# Fitting a nanobody to a Rhododendron zinc-binding domain

A protein surface that mixes oily side chains with charges of both signs sets a binder two jobs: cover the nonpolar parts, and leave no buried charge without a partner. This largely helical site, on a reverse transcriptase zinc-binding domain-containing protein from *Rhododendron griersonianum*, posed that problem.

The target: MRIGIIHQQHQALCKFCGETLESIDHSFLFCQPVWNVWCEILDWWGIQWVTPSSVSGLINWWLSYRQKQKVKVIWDCIPFAVLWSLWRMRNEHTFQNKVLNWNEVVELIKLRIAFWVKSKWFESDYSITDFIYRLRSIILAS

The starting nanobody: QVQLQESGGGLVQPGGSLRLSCAASGTISDDNIYGWYRQAPGKERELVASIDDFGATLYAESVEGRFTISRDNVKNTLYLQMNSLKPEDTAMYYCRDMDLLSWGQGTQVTVSS

A model of the two together, with the target as the first chain:
């Protein structure tokens, strides 16, 4: 029976806002600074999205999105890099005693995506500058 | 709580070399991404080199081929080897644990004749 796990979640507040009960959908999607992170990531790719109703719905939409074959490997990594980065922040307790600069979080997520792409698929000649700041241009030229 | 302390900065002539070190008060985590940033007077801080948990590296275009980031998990130290230094490399250099979002205190590098 899984009731104990559900009860434990209902008693904890979100580590990012401290105001709403923690849940997967609140803490990793709808919490206001987290929502802004997703919007900034999509703006980085120049994409307007339809608001998902859940993390599961977000992932389904994201993986079903039609991308050029060459860049789909990068595209498919993004939601997992965001979720992994947020999970690490929630669990590492660095958040509890200081105000997070959410612009630094977005920078970290972009850097993590750059490393995941490099380590998983191919040796890349792209610099940090190319990947983080010129990715949209690189994607359009491909 | 991990504290980071940079050292190895100084004054060097153009074309010279320096090796910066970043010591952690705790253990440098094998699982964390680390980076070196620099900030020249009147400019914004920029990421110049980064190394991930598998040892892969990324560099800014301005330093590629001249700088090498590395870490020694036995010595609990992050390094930045800087070769062929130019006056435009003059800056305060900071190490950073990217997963903890924590900064070192900085070490000054000045490249001047």
């Amino acid at each position: 029976m899984r009731i104990g796990i559900i009860h434990q979640q209902h008693q904890a507040l979100c580590k990012f806002c401290g105001e709403t009960l923690e849940s997967i959908d609140h803490s990793f999607l709808f919490c206001q600074p987290v929502w802004n992170v997703w919007c900034e990531i999509l703006d980085w790719w120049g994409i307007q999205w339809v608001t998902p109703s859940s993390v599961s719905g977000l992932i389904n939409w994201w993986l079903s999105y039609r991308q050029k074959q060459k860049v789909k490997v990068i595209w498919d990594c993004i939601p997992f890099a965001v979720l992994w980065s947020l999970w690490r922040m929630r669990n590492e307790h660095t958040f509890q005693n200081k105000v997070l600069n959410w612009n630094e979080v977005v920078e970290l997520i972009k850097l993590r995506i750059a490393f995941w792409v490099k380590s998983k698929w191919f040796e890349s000649d792209y610099s940090i500058t190319d990947f983080i700041y010129r990715l949209r241009s690189i994607i359009l030229a491909s | 709580q991990v504290q980071l302390q940079e050292s190895g900065g100084g004054l060097v002539q153009p074309g010279g070399s320096l090796r910066l070190s970043c010591a952690a008060s705790g253990t440098i985590s094998d699982d964390n991404i680390y980076g070196w940033y620099r900030q020249a007077p009147g400019k914004e801080r920029e990421l110049v080199a980064s190394i991930d948990d598998f040892g892969a590296t990324l560099y800014a275009e301005s330093v590629e081929g001249r700088f090498t980031i590395s870490r020694d998990n036995v010595k609990n130290t992050l390094y930045l080897q800087m070769n062929s230094l130019k006056p435009e490399d003059t800056a305060m250099y900071y190490c950073r644990d990217m997963d903890l979002l924590s900064w070192g205190q900085g070490t000054q590098v000045t490249v001047s004749s």

All structures and binding outcomes here were computed, and none was measured. Residues are numbered sequentially along each chain, with no antibody scheme. Each trial made substitutions in the nanobody and was compared with the parent, the best design up to that point.

## Trial 1: D52Y + L58M

In CDR2, D52 lay against the target's F115, while L58 touched the target's A114, F115, K118 and I128. With tyrosine and methionine in their places, the design was more likely to bind, by the model, and became the parent.

Y52 kept the F115 contact and hydrogen-bonded to the target's W116, and M58 retained leucine's partners. An aromatic ring plausibly suits F115 better than a carboxylate does, but neither substitution was tested alone.

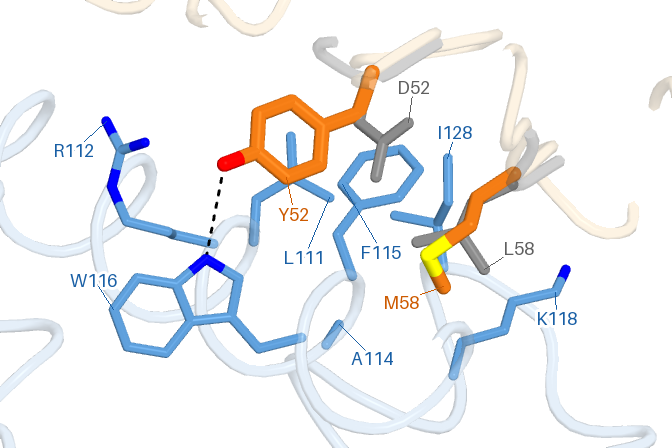
D52Y + L58M near the target's F115, W116 and I128, with old side chains gray, new ones orange and target residues blue. In every panel, a dashed line is a polar contact in that particular model; the text goes by what most predictions agree on, which may be fewer bonds.

## Trial 2: Y52R

Arginine replaced the tyrosine that touched the target's F115 and W116. The modelled likelihood of binding fell sharply.

R52 still reached F115, but the hydrogen bond to W116 was gone. A positive charge may also be unwelcome so near the target's R112.

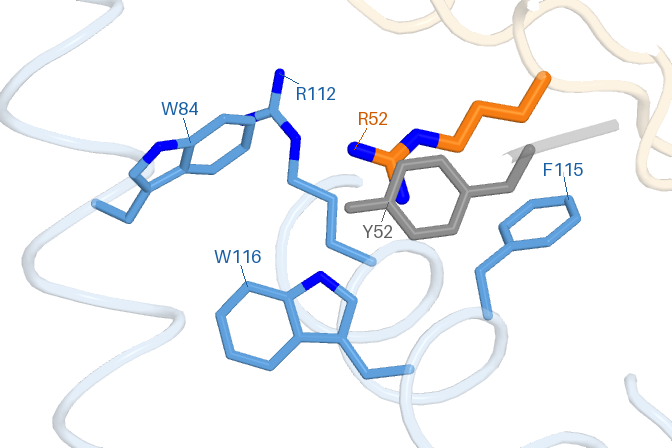
Y52R with the target's W84, R112, F115 and W116.

## Trial 3: L101Q

L101, in CDR3, rested on the target's M89 and E104. The model judged the glutamine version more likely to bind, so it was carried forward.

Q101 lay against the target's N101 and hydrogen-bonded to its backbone, while the nanobody's I33 gained contact with the target's L108. An amide can pair with exposed loop backbone as leucine cannot, which may explain the gain.

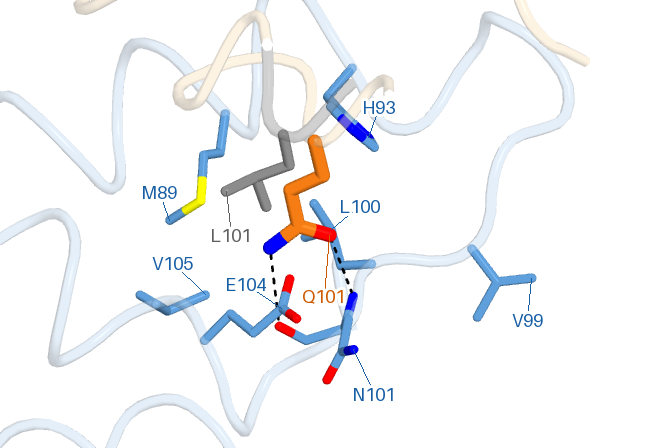
L101Q among the target's M89, H93, N101 and E104.

## Trial 4: S50T

S50 in CDR2, which touched the target's F115, became threonine. That made binding far less likely in the model.

The variant could not be placed confidently on the target. Threonine adds just a methyl group, suggesting that there was little room for a branch here.

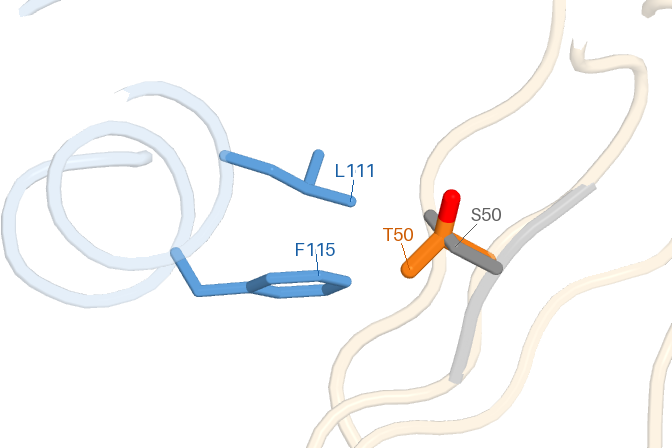
S50T laid onto the parent's pose, beside the target's L111 and F115.

## Trial 5: D99E

In CDR3, D99 touched the target's L108 and formed a salt bridge with its R112. Lengthened to glutamate, it gave a design the model considered less likely to bind.

E99 kept those partners, added a salt bridge to the target's R88 and made a backbone hydrogen bond to its K98. In CDR1, however, D31 lost its backbone hydrogen bond to the target's R112, and I33 lost the target's L108. The longer acid may have gained contacts at its neighbours' expense.

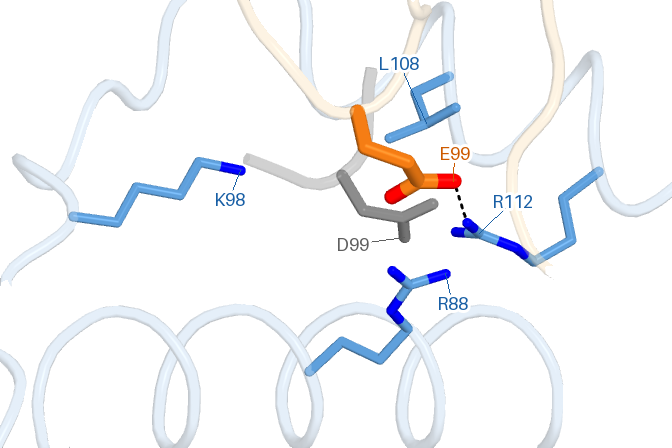
D99E with the target's R88, K98, L108 and R112.

## Trial 6: R96N + M98Y

Within CDR3, R96 formed a salt bridge with the target's E104, and M98 touched the target's L111. The asparagine and tyrosine pair was much less likely to bind, by the model.

No reliable pose emerged. Either the lost charge or the bulky ring could have been responsible.

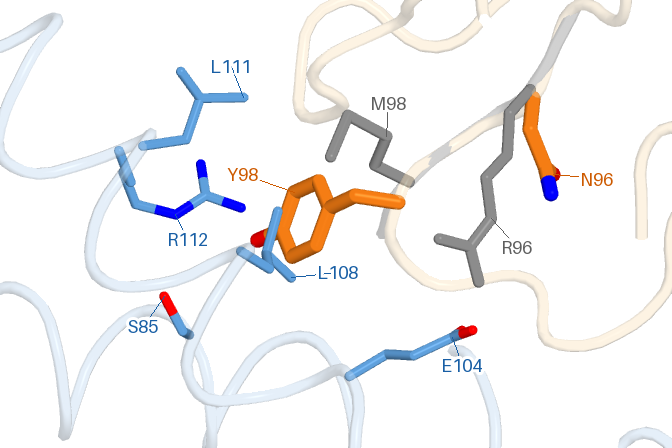
R96N + M98Y on the parent's pose, near the target's E104, L108 and L111.

## Trial 7: I33W + L100P

I33 nestled among the target's L108, L111, R112 and F115. The nanobody's L100 touched the target's E92 and made a backbone hydrogen bond to its H93. With tryptophan and proline, predicted chances of binding dropped steeply.

The binding geometry was uncertain. Tryptophan may have overfilled the space, or proline may have distorted CDR3.

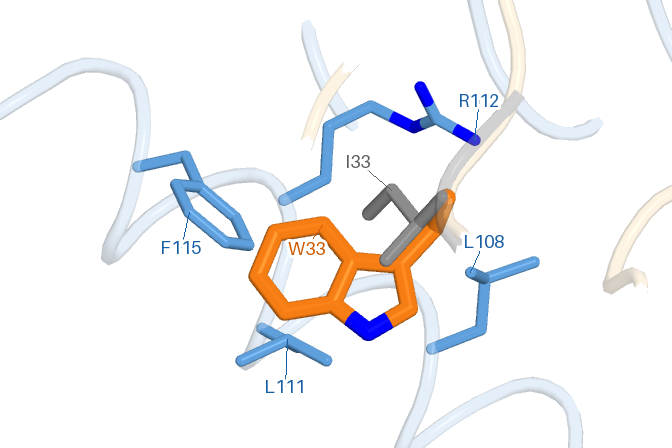
I33W overlaid on the parent's pose, among the target's L108, L111, R112 and F115.

## Trial 8: T57S

T57 in CDR2, which made a backbone hydrogen bond to the target's K118, became serine. By the model, binding was about as likely as before, and the parent stayed.

S57 made the same bond, which apparently had no need of threonine's methyl group.

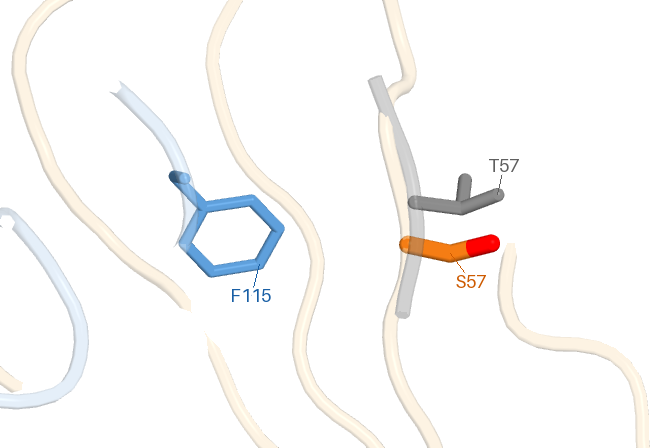
T57S near the target's F115.

## Trial 9: D99Y

Tyrosine replaced the aspartate that touched the target's L108 and paired with its R112. The model rated this design far less likely to bind.

It found no convincing pose. A large neutral ring cannot form the salt bridge and may also have crowded the site.

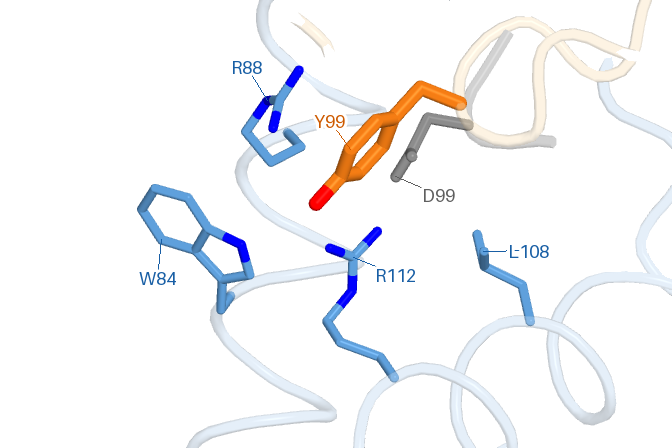
D99Y placed on the parent's pose, with the target's W84, R88, L108 and R112.

## Trial 10: I33L + I51V

I33 contacted the target's L108, L111, R112 and F115, whereas I51 in CDR2 only grazed F115. Changing them to leucine and valine left binding much less likely, by the model.

No trustworthy pose resulted. The extensive contacts of I33 make its altered shape the likelier cause, though I51V could have disturbed the nanobody's own packing.

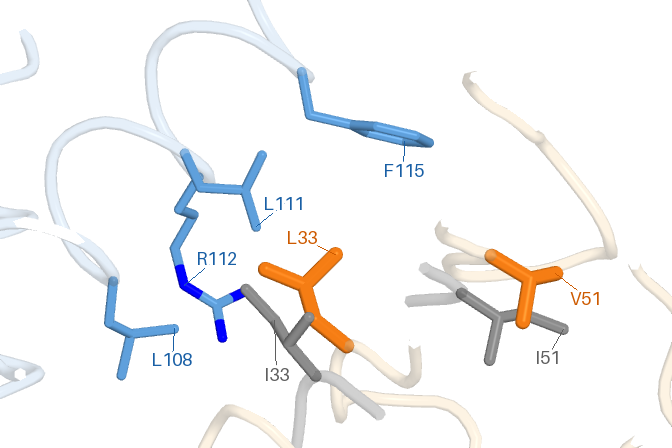
I33L + I51V with the target's L108, L111, R112 and F115.

## Trial 11: D31N

D31, which made a backbone hydrogen bond to the target's R112, became asparagine. The predicted likelihood of binding was far lower.

N31 made its backbone bond to the target's R88 instead, and the nanobody's I33 lost the target's L108. Since the shape hardly changed, losing a negative charge near these arginines is a plausible cause.

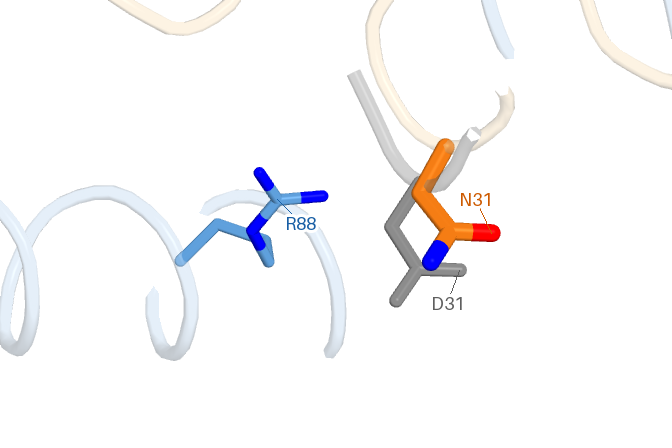
D31N beside the target's R88.

## Trial 12: L100T

Threonine replaced the nanobody's L100, which touched the target's E92 and made a backbone hydrogen bond to its H93. The model saw essentially the same chance of binding, and the parent was retained.

T100 still touched E92, with its backbone bond now going to the target's K98. A large hydrophobic side chain seemed unnecessary here.

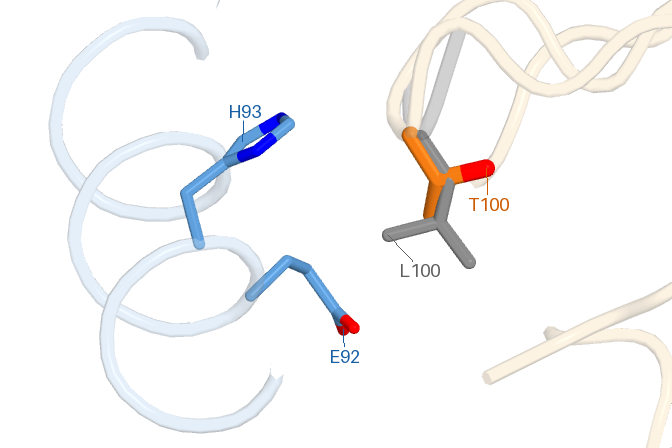
L100T with the target's E92 and H93.

## Trial 13: M98L

M98, resting on the target's L111, became leucine. This design was more likely to bind, by the model, and took over as parent.

L98 packed against the target's L108. In the nanobody's framework, L47 now touched the target's L111, and Y37 contacted and hydrogen-bonded to its E107. The more compact side chain may have let the framework settle closer.

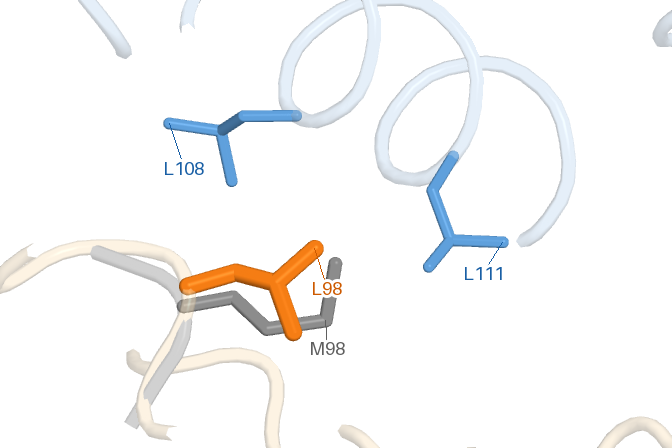
M98L beside the target's L108 and L111.

## Trial 14: D31L + D99T

In this parent, D31 made backbone hydrogen bonds to the target's R88 and R112, while D99 touched its L108 and paired with R112. Leucine and threonine made binding far less likely in the model.

The complex had no dependable pose. Both acids near the target's arginines were gone, though their shares of the loss could not be separated.

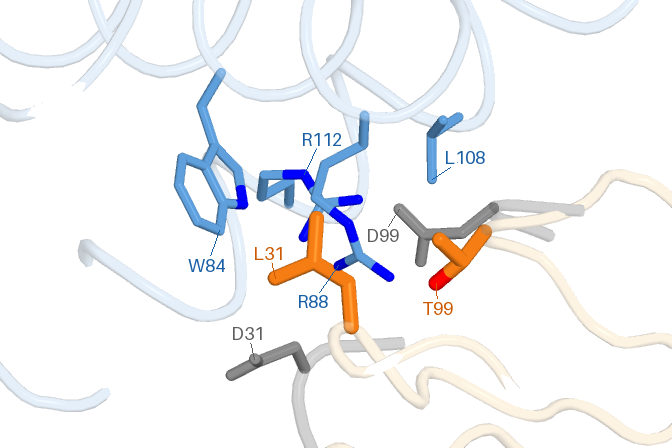
D31L + D99T on the parent's pose, with the target's W84, R88, L108 and R112.

## Trial 15: S50I + R96Y

S50 touched the target's F115, and R96 formed salt bridges with its E104 and E107. With isoleucine and tyrosine, the modelled chance of binding fell heavily.

No pose was credible. Branching at 50 echoed S50T, and removing the charge at 96 could have added to the damage.

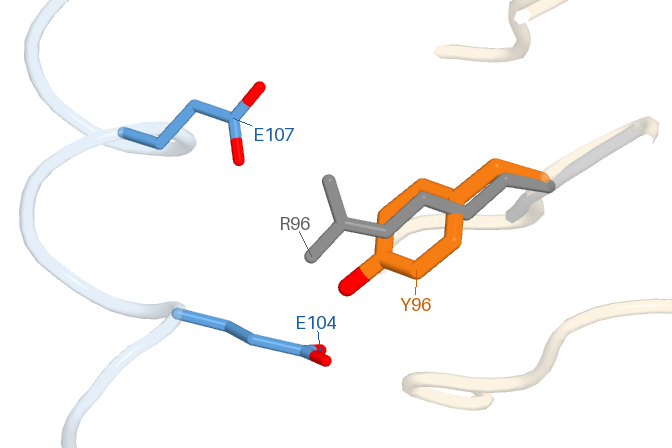
R96Y laid onto the parent's pose, facing the target's E104 and E107.

## Trial 16: D99E

Glutamate was tried again, now alongside L98, replacing the aspartate that contacted the target's L108 and R112. By the model, the variant was less likely to bind than its parent.

E99 again added the target's R88 and K98 as partners. Other contacts appeared too, while the nanobody's L100 lost the target's E92. The contacts do not clearly explain the decline.

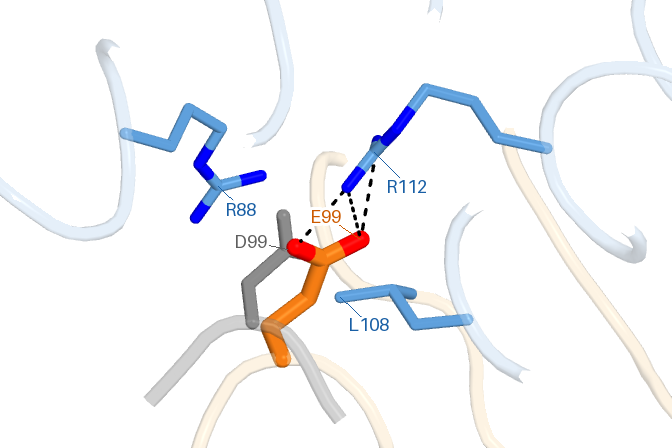
D99E with the target's R88, L108 and R112.

## Trial 17: D31F + L100Y

D31 made backbone hydrogen bonds to the target's R88 and R112, and the nanobody's L100 touched the target's E92. Putting aromatic rings at both positions made binding much less likely, by the model.

The variant lacked a well-defined pose. Losing the charge at 31 would fit the D31N result, but tyrosine at 100 may have contributed.

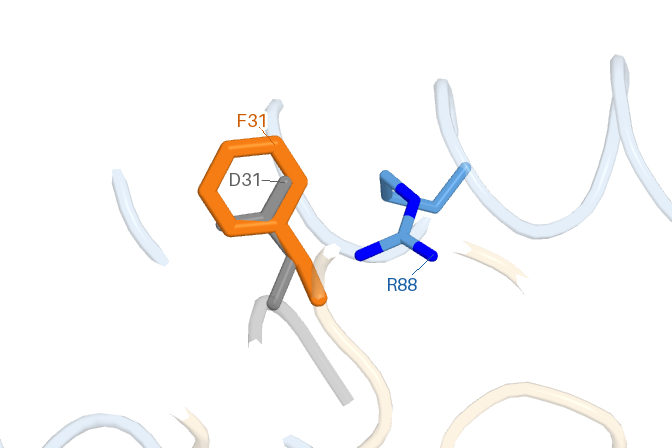
D31F overlaid on the parent's pose, beside the target's R88.

## The final design

The best design came from trial 13 and carried D52Y + L58M + M98L + L101Q: QVQLQESGGGLVQPGGSLRLSCAASGTISDDNIYGWYRQAPGKERELVASIYDFGATMYAESVEGRFTISRDNVKNTLYLQMNSLKPEDTAMYYCRDLDLQSWGQGTQVTVSS

By the model, it was far more likely to bind than the starting nanobody, although its predicted interface was only moderately confident.

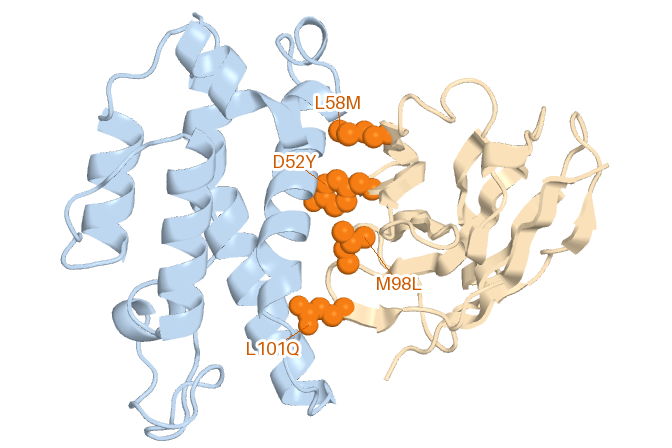
The final complex, with the target pale blue, the nanobody pale orange and the side chains that differ from the start as orange spheres.

## What this target wants

The predictions favored close-fitting cover for the target's L108, L111 and F115: isoleucine at nanobody position 33, a small serine at 50, tyrosine at 52, methionine at 58 and leucine at 98. The evidence for I33 and M58 came only from paired substitutions.

Around that patch, they favored complementary polar groups. On the nanobody, that meant aspartates at 31 and 99 near the target's R88 and R112, and glutamine at 101 against the target's loop backbone. R96, facing the target's E104 and E107, also looked worth keeping, though it was never changed alone. The nanobody tolerated serine at 57 and threonine at 100.

The changes to avoid, on these predictions, were neutralizing either aspartate, lengthening the one at 99, branching at 50 and placing arginine at 52.